Researcher: Which surface does this minibinder cover on its target, a MarR family transcriptional regulator from Leptonema illini?

The target sequence is MLDEKGLTGLTRSHLEILSFLLRRPGLTPTEIASQIQRTKPTVTVLVRKLIEQQYLTSTKSTTDGRSVVLSPTQKAKKMKPAILRIMLALQRETYAALTELEAQELYRITEKLNEAMERKAGQ

The starting binder is SKLKKLKNPEDFYDYGKEVLRLYENGEVSEDEFDEVHNIAHGFMLLLRFGPKFSPEEFYKFFQ

Computed backbone of the complex, before any changes:
């Protein structure tokens, strides 16, 4: 559970979805599930909590009338600094458990992963 | 950008904290903030995938 103000009651899995939608708004639960390698039922549960707490809104999909398109609210956008603060703290905690060489390699892999995701977004 | 010159996690952490302070004061662009956020977000994804997936499953994320 997260202890940052405004994010109380949310897990790291909620942050993953919220962070992704802040980067790429307007996705359906199916698209989110595909992008983050989780099942649609799992994403549906996580998204429901985020909507309940007013971090996301949904609108009817123009390409599939049976699904919704999800976008971050202004409340979610205001939480971007808090989200980054949590991610930086997690990174530091994780790297403190590693040797210098291991930490450097994990950082390089993370950078490579992010670049690959950016290329897919451009397709 | 300075981000591509960072070679280790301590430098990234320090840069990220600086960007965070400047963003809260309105002194960095959304693009610069988002660049840092995306790398940190990629790290969160790696933590979820790395210890729990085979190499083949991990590779599928990028196809």
């Amino acid at each position: 559970m997260l202890d940052e103000k405004g994010l109380t009651g949310l897990t790291r899995s909620h942050l993953e979805i919220l962070s992704f939608l802040l980067r790429r708004p307007g996705l359906t639960p199916t698209e989110i599930a595909s992008q983050i390698q989780r099942t649609k039922p799992t994403v549906t549960v996580l998204v429901r909590k985020l909507i309940e707490q007013q971090y996301l809104t949904s609108t009817k999909s123009t390409t599939d009338g049976r699904s919704v398109v999800l976008s971050p609210t202004q409340k979610a956008k205001k939480m971007k600094p808090a989200i980054l603060r949590i991610m930086l703290a997690l990174q530091r905690e994780t790297y403190a458990a590693l040797t210098e060489l291991e930490a450097q390699e994990l950082y390089r892999i993370t950078e490579k992963l992010n670049e690959a995701m950016e290329r897919k977004a451009g397709q | 950008s300075k981000l591509k010159k960072l070679k280790n996690p301590e430098d990234f952490y320090d840069y990220g904290k600086e960007v965070l302070r400047l963003y809260e004061n309105g002194e960095v662009s959304e693009d610069e903030f988002d660049e840092v956020h995306n790398i940190a977000h990629g790290f969160m994804l790696l933590l979820r995938f790395g210890p729990k997936f085979s190499p083949e499953e991990f590779y599928k994320f990028f196809q």

Modeller: It covers a mostly helical surface, where leucines and methionines lie among charged side chains. The binder's first two helices make most of the contact. All structures and outcomes here are computed, not measured.

Researcher: Does replacing the binder's Lys17 with Pro and Phe43 with Leu help or hurt?

Modeller: It hurts predicted binding badly. Lys17, in the first helix, only grazes target Leu88, while Phe43, in the second, rests against target Gln91, Thr94, Tyr95, Leu106 and Thr110. The candidate has no reliable docked structure. Proline may disrupt the helix, but the two effects are inseparable here.

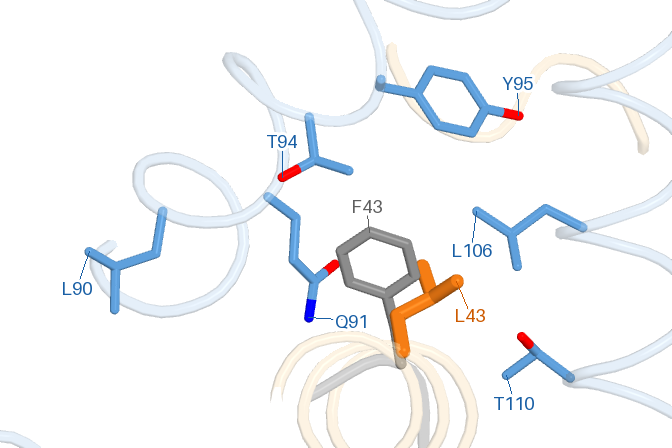
Phe43 to Leu near target Gln91, Tyr95 and Leu106, with the old side chain gray, the new one orange and target residues blue. Here and below, any dashes link polar atoms that lie close in one sampled model; a bond that most other predictions lack is treated as absent in the text.

Researcher: True or false: Phe61 to Ser changes binding very little.

Modeller: False; predicted binding improves greatly. In the third helix, Phe61 leans on target Gln37. Serine keeps that contact and adds a hydrogen bond, so a small polar group seems better suited to the glutamine's amide. Binder Leu45 also gains contact with target Ile36. This becomes the baseline.

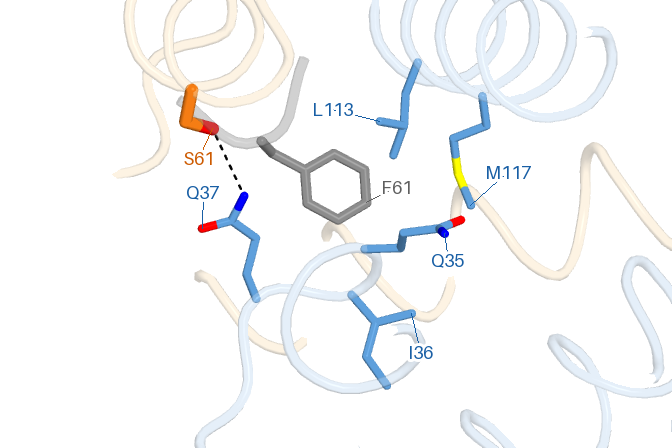
Phe61 to Ser beside target Gln35, Ile36 and Gln37.

Researcher: After Phe43 to Leu alone, how well does the binder bind?

Modeller: Probably less well than the baseline. Leucine keeps target Gln91 and Leu106 but loses the ring's contacts with Leu90, Thr94 and Tyr95. It likely fills this hydrophobic patch less fully.

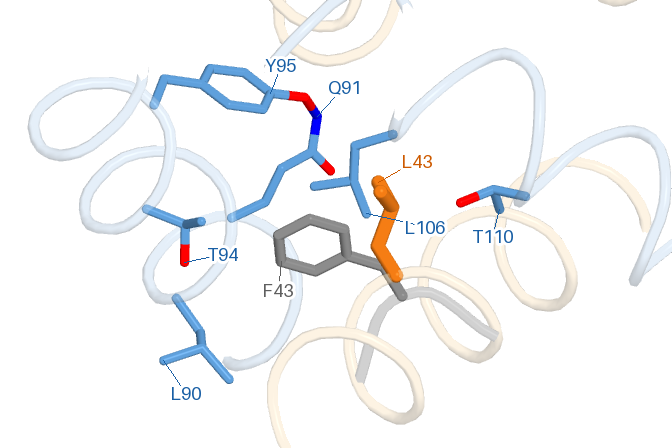
Phe43 to Leu among target Leu90, Gln91, Thr94, Tyr95 and Leu106.

Researcher: Does Glu57 to Lys hurt binding?

Modeller: No, predicted binding is essentially unchanged. Glu57, in the third helix, has no lasting target contact, and lysine just brushes target Gln37, so the charge there seems unimportant. The baseline stays.

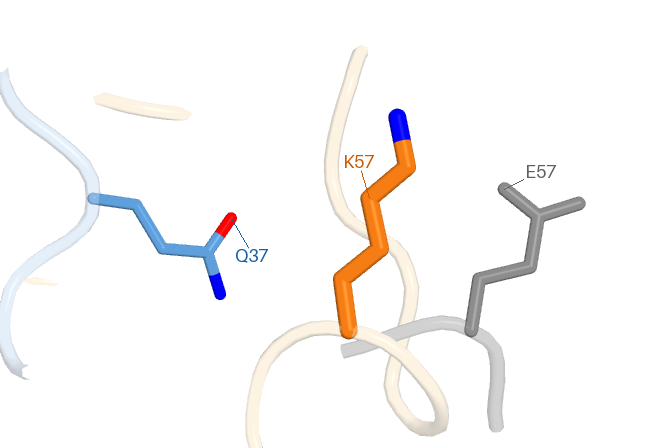
Glu57 to Lys near target Gln37, with the old binder laid onto the new pose.

Researcher: Does Asn8 to His help or hurt?

Modeller: It is predicted to hurt. This loop asparagine skims target Gln104 and Tyr107; histidine contacts Gln104 and hydrogen-bonds to target Glu100. Those gains don't explain the decline. Losses elsewhere might, including binder His41's hydrogen bond to the backbone of target Glu16.

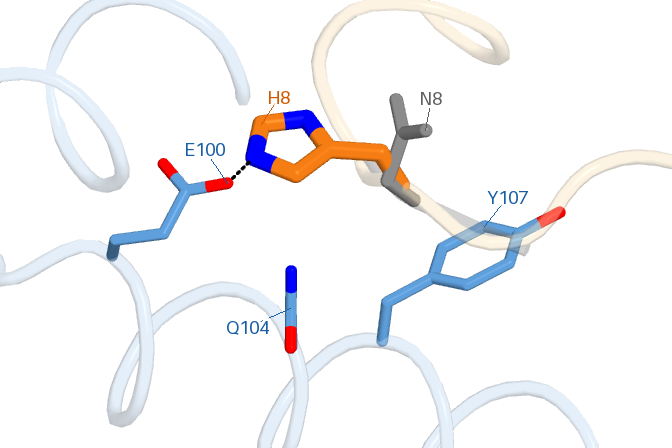
Asn8 to His near target Glu100, Gln104 and Tyr107.

Researcher: True or false: Phe43 to Met with Pro55 to Tyr makes little difference.

Modeller: False; modelled binding deteriorates. Methionine keeps target Gln91 and Tyr95 and reaches Thr110, but loses Leu90, Thr94 and Leu106. In the third helix, Pro55 has no steady partner and tyrosine hardly reaches target Ile109. A flexible chain may substitute poorly for the ring, though either replacement could be responsible.

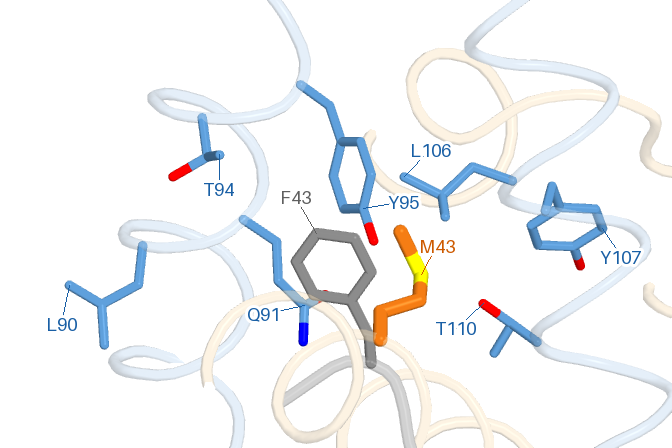
Phe43 to Met near target Gln91, Tyr95, Leu106 and Thr110.

Researcher: How well does it bind after Asn38 to Tyr and Leu45 to Lys?

Modeller: Probably far less well. Both sit in the second helix. Tyrosine still touches target Arg23 but lacks Asn38's hydrogen bonds to Arg23 and Glu118. Leu45 nestles among target Glu16, Ile36, Leu113 and Met117, whereas lysine makes only glancing contacts. Both polar bonding and hydrophobic packing suffer, and either could matter.

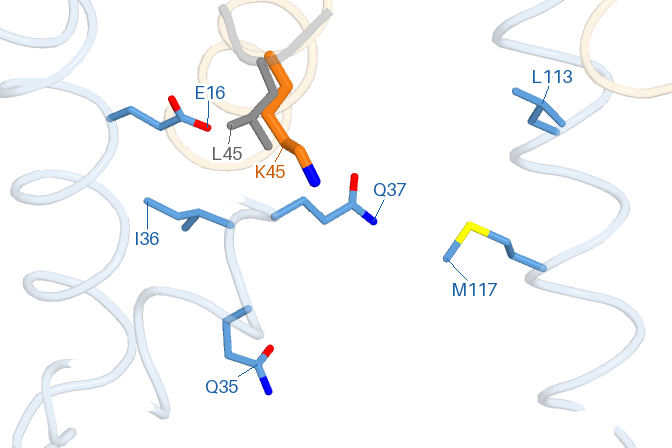
Leu45 to Lys near target Glu16, Ile36, Leu113 and Met117.

Researcher: Does Leu45 to Tyr hurt binding?

Modeller: Yes, the predicted loss is large. Tyrosine retains target Ile36 and Met117 but loses Glu16 and Leu113, and the binder's Asn38 and His41 each lose a hydrogen bond. The site appears to suit a compact aliphatic side chain better than a bulky, polar-tipped ring.

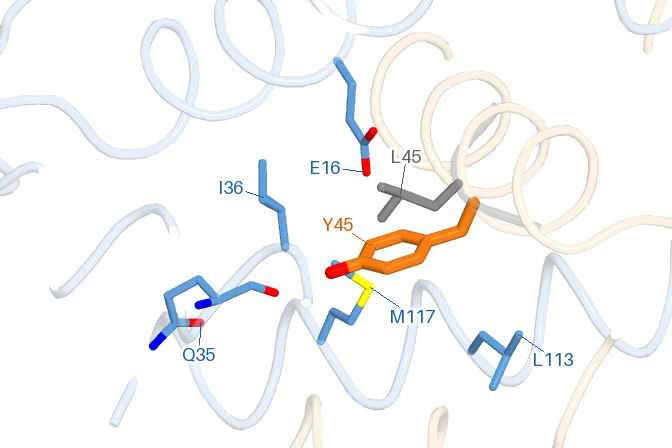
Leu45 to Tyr near target Glu16, Ile36, Leu113 and Met117.

Researcher: Does His37 to Phe with Lys60 to Ser help or hurt?

Modeller: Neither, in the predictions. His37, in the second helix, hydrogen-bonds to target Ser19 and touches Met87. Phenylalanine gives up Ser19 but adds target Leu22, Lys80 and Ile83, perhaps an even trade of polar for hydrophobic contact. Neither residue at position 60 engages the target steadily. The baseline stays.

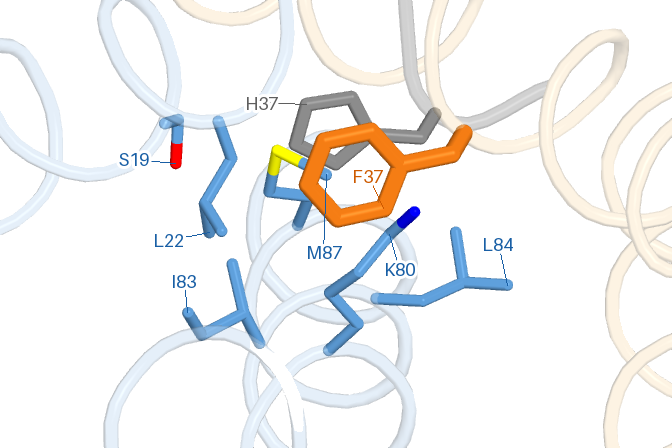
His37 to Phe among target Ser19, Leu22, Lys80, Ile83 and Met87.

Researcher: True or false: Tyr13 to Ile with Leu45 to Lys changes binding very little.

Modeller: False; it is expected to weaken. In the first helix, Tyr13 lies against target Leu88 and Arg92; isoleucine exchanges Leu88 for Gln91 and Tyr95. Lys45 hydrogen-bonds to the backbone of target Gln35 but abandons leucine's packing. That fits a hydrophobic preference at position 45, although isoleucine's share is unknown.

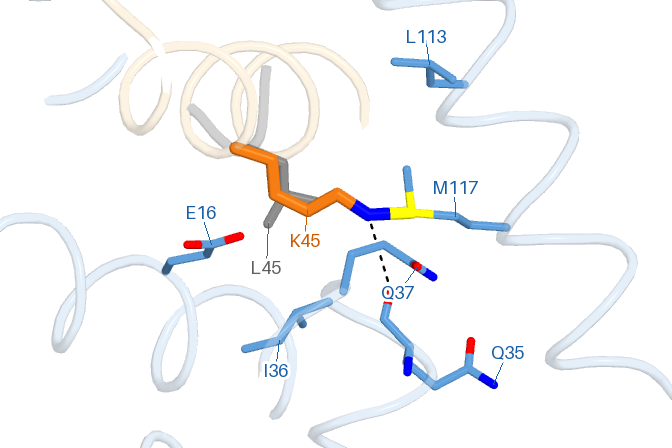
Leu45 to Lys near target Gln35, Ile36, Leu113 and Met117.

Researcher: After Asn38 to Ile and Ser61 to Phe, how well does it bind?

Modeller: Probably much less well. Isoleucine touches target Arg23, Asn114 and Glu118 without asparagine's hydrogen bonds, and Phe61 forfeits the bond to target Gln37. Undoing the helpful serine could account for much of the drop, so isoleucine's cost is uncertain.

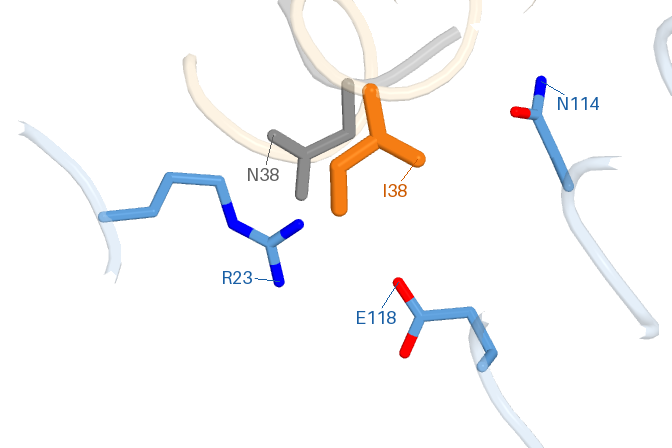
Asn38 to Ile beside target Arg23, Asn114 and Glu118.

Researcher: Does His41 to Leu with Met44 to Ile hurt binding?

Modeller: Yes, it hurts predicted binding. Both lie in the second helix. Leucine keeps contact with target Ser19 and Phe20 but cannot make His41's hydrogen bonds to Arg23 and the Glu16 backbone. Isoleucine keeps Met44's target partners Glu16 and Met87, trading Leu15 for Leu90. The missing bonds are a plausible cause, but neither change is isolated.

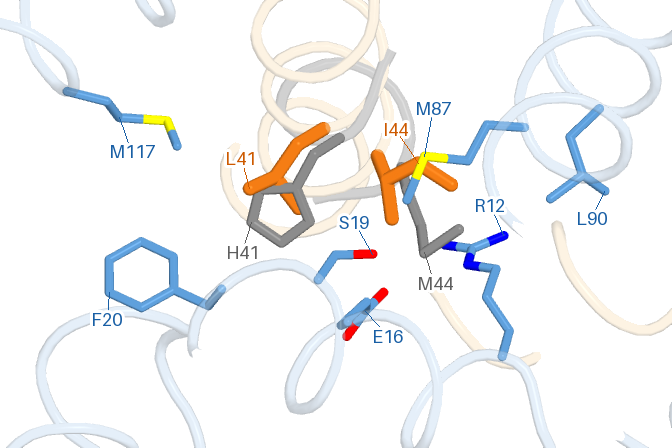
His41 to Leu and Met44 to Ile near target Glu16, Ser19, Phe20, Met87 and Leu90.

Researcher: Does Gly16 to Trp help or hurt?

Modeller: It hurts severely in the model, and no convincing complex emerges. Gly16, in the first helix, lies just within reach of target Leu84 and Leu88. There is probably no room for tryptophan, either against the target or within the binder's fold.

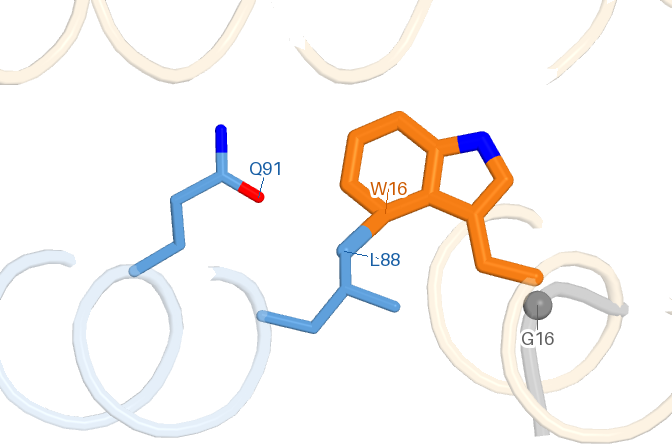
Gly16 to Trp near target Leu88 and Gln91.

Researcher: True or false: Leu46 to Tyr with Arg48 to Ala has little effect.

Modeller: False; predicted binding falls. Late in the second helix, tyrosine keeps Leu46's contacts with target Leu106 and Ile109 but loses Thr110 and Leu113. Arg48 forms a salt bridge with target Glu16 and hydrogen-bonds to the backbone of Ile36 and Gln37, while alanine merely touches Ile36. Those losses may outweigh any relief from repulsion by target Arg38.

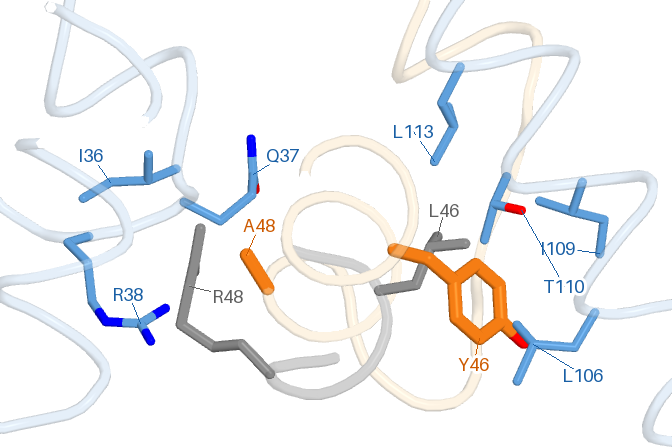
Arg48 to Ala and Leu46 to Tyr near target Ile36, Arg38, Leu106 and Leu113.

Researcher: How well does it bind after Phe33 to Ile?

Modeller: Probably far less well. Phe33, early in the second helix, spans target Lys80, Pro81 and Leu84. With isoleucine the binder cannot be placed reliably, which suggests that the broad ring is an anchor a shorter, branched side chain cannot replace.

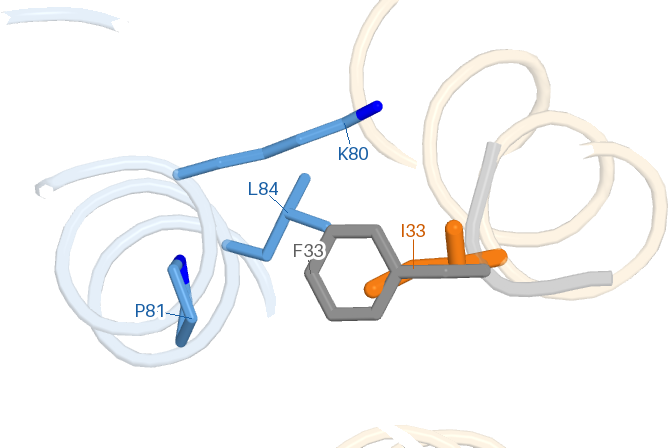
Phe33 to Ile beside target Lys80, Pro81 and Leu84.

Researcher: Does Asn8 to Gln with Ala40 to Pro hurt binding?

Modeller: Yes, the computed loss is large, with no dependable binding arrangement. Asn8 is peripheral, whereas Ala40 sits against target Met87 midway along the second helix. Proline lacks the backbone hydrogen a helix needs, making it the likelier cause, though not a proven one.

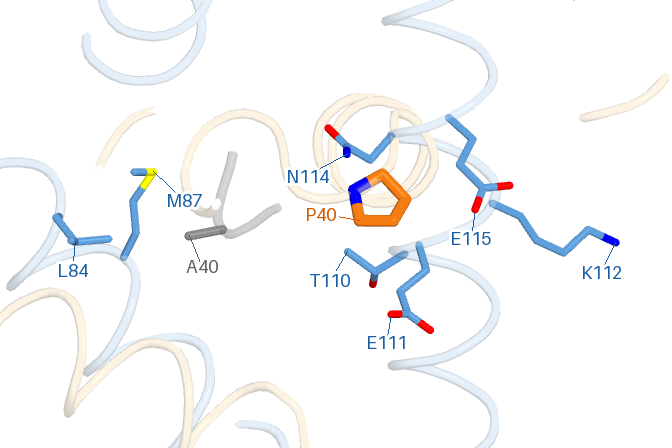
Ala40 to Pro near target Leu84 and Met87, with the candidate laid onto the earlier design's pose.

Researcher: Does Phe43 to His with Tyr59 to Trp help or hurt?

Modeller: It helps predicted binding, and this becomes the baseline. Histidine leaves phenylalanine's patch for target Tyr107, Thr110, Glu111 and Asn114, hydrogen-bonding to Glu111. Binder Leu47 now covers target Thr94, Tyr95 and Leu106. In the third helix, Trp59 meets target Glu102, replacing Tyr59's contacts with Lys112 and Ala116. The interface seems to rearrange, giving the polar ring a partner while keeping the hydrophobic patch filled. Neither replacement can be credited alone.

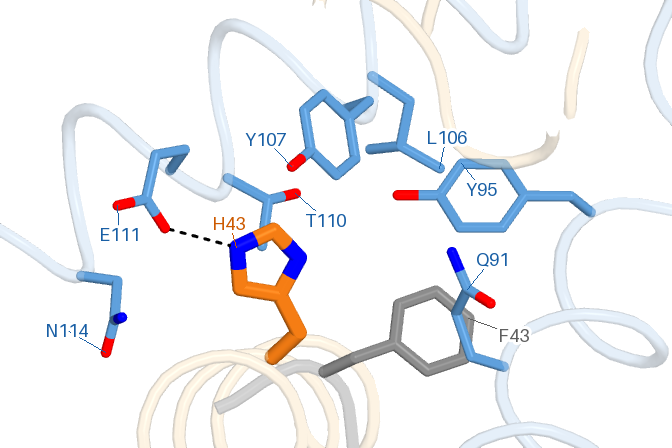
Phe43 to His near target Tyr95, Tyr107, Thr110, Glu111 and Asn114.

Researcher: Which design is best overall?

Modeller: That one, carrying Phe43 to His, Tyr59 to Trp and Phe61 to Ser. It is predicted to bind far better than the start, with a confidently modelled interface.

Its sequence is SKLKKLKNPEDFYDYGKEVLRLYENGEVSEDEFDEVHNIAHGHMLLLRFGPKFSPEEFWKSFQ

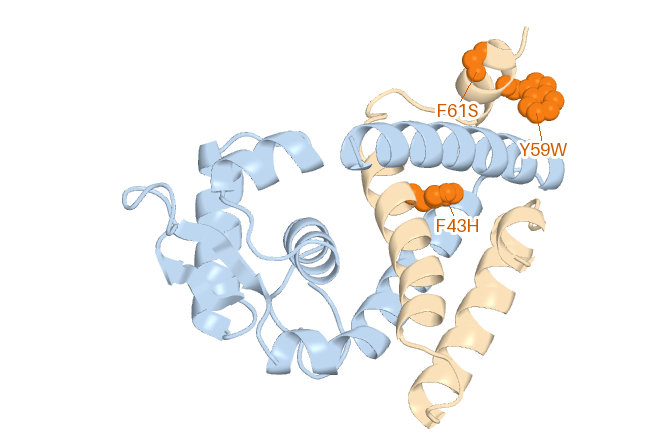
The whole final complex, with the target pale blue, the binder pale orange and side chains that differ from the start as orange spheres.

Researcher: What does this target want from a binder?

Modeller: The predictions favor an intact second helix carrying Phe33 against target Pro81 and Leu84, and Leu45 against target Ile36. Paired replacements suggest, less firmly, keeping polar Asn38 and His41 near target Arg23 and Glu16, Met44 and Leu46 for packing, and Arg48 for its salt bridge to target Glu16.

At binder position 43, they favor phenylalanine over leucine, and histidine paired with Trp59 over the original pair. Serine beats phenylalanine at position 61, although it has no steady target contact in the final model. Positions 37, 57 and 60 appear tolerant. The changes to avoid are proline within the first two helices, bulk at Gly16, histidine at position 8, isoleucine at 33, and tyrosine or probably lysine at 45.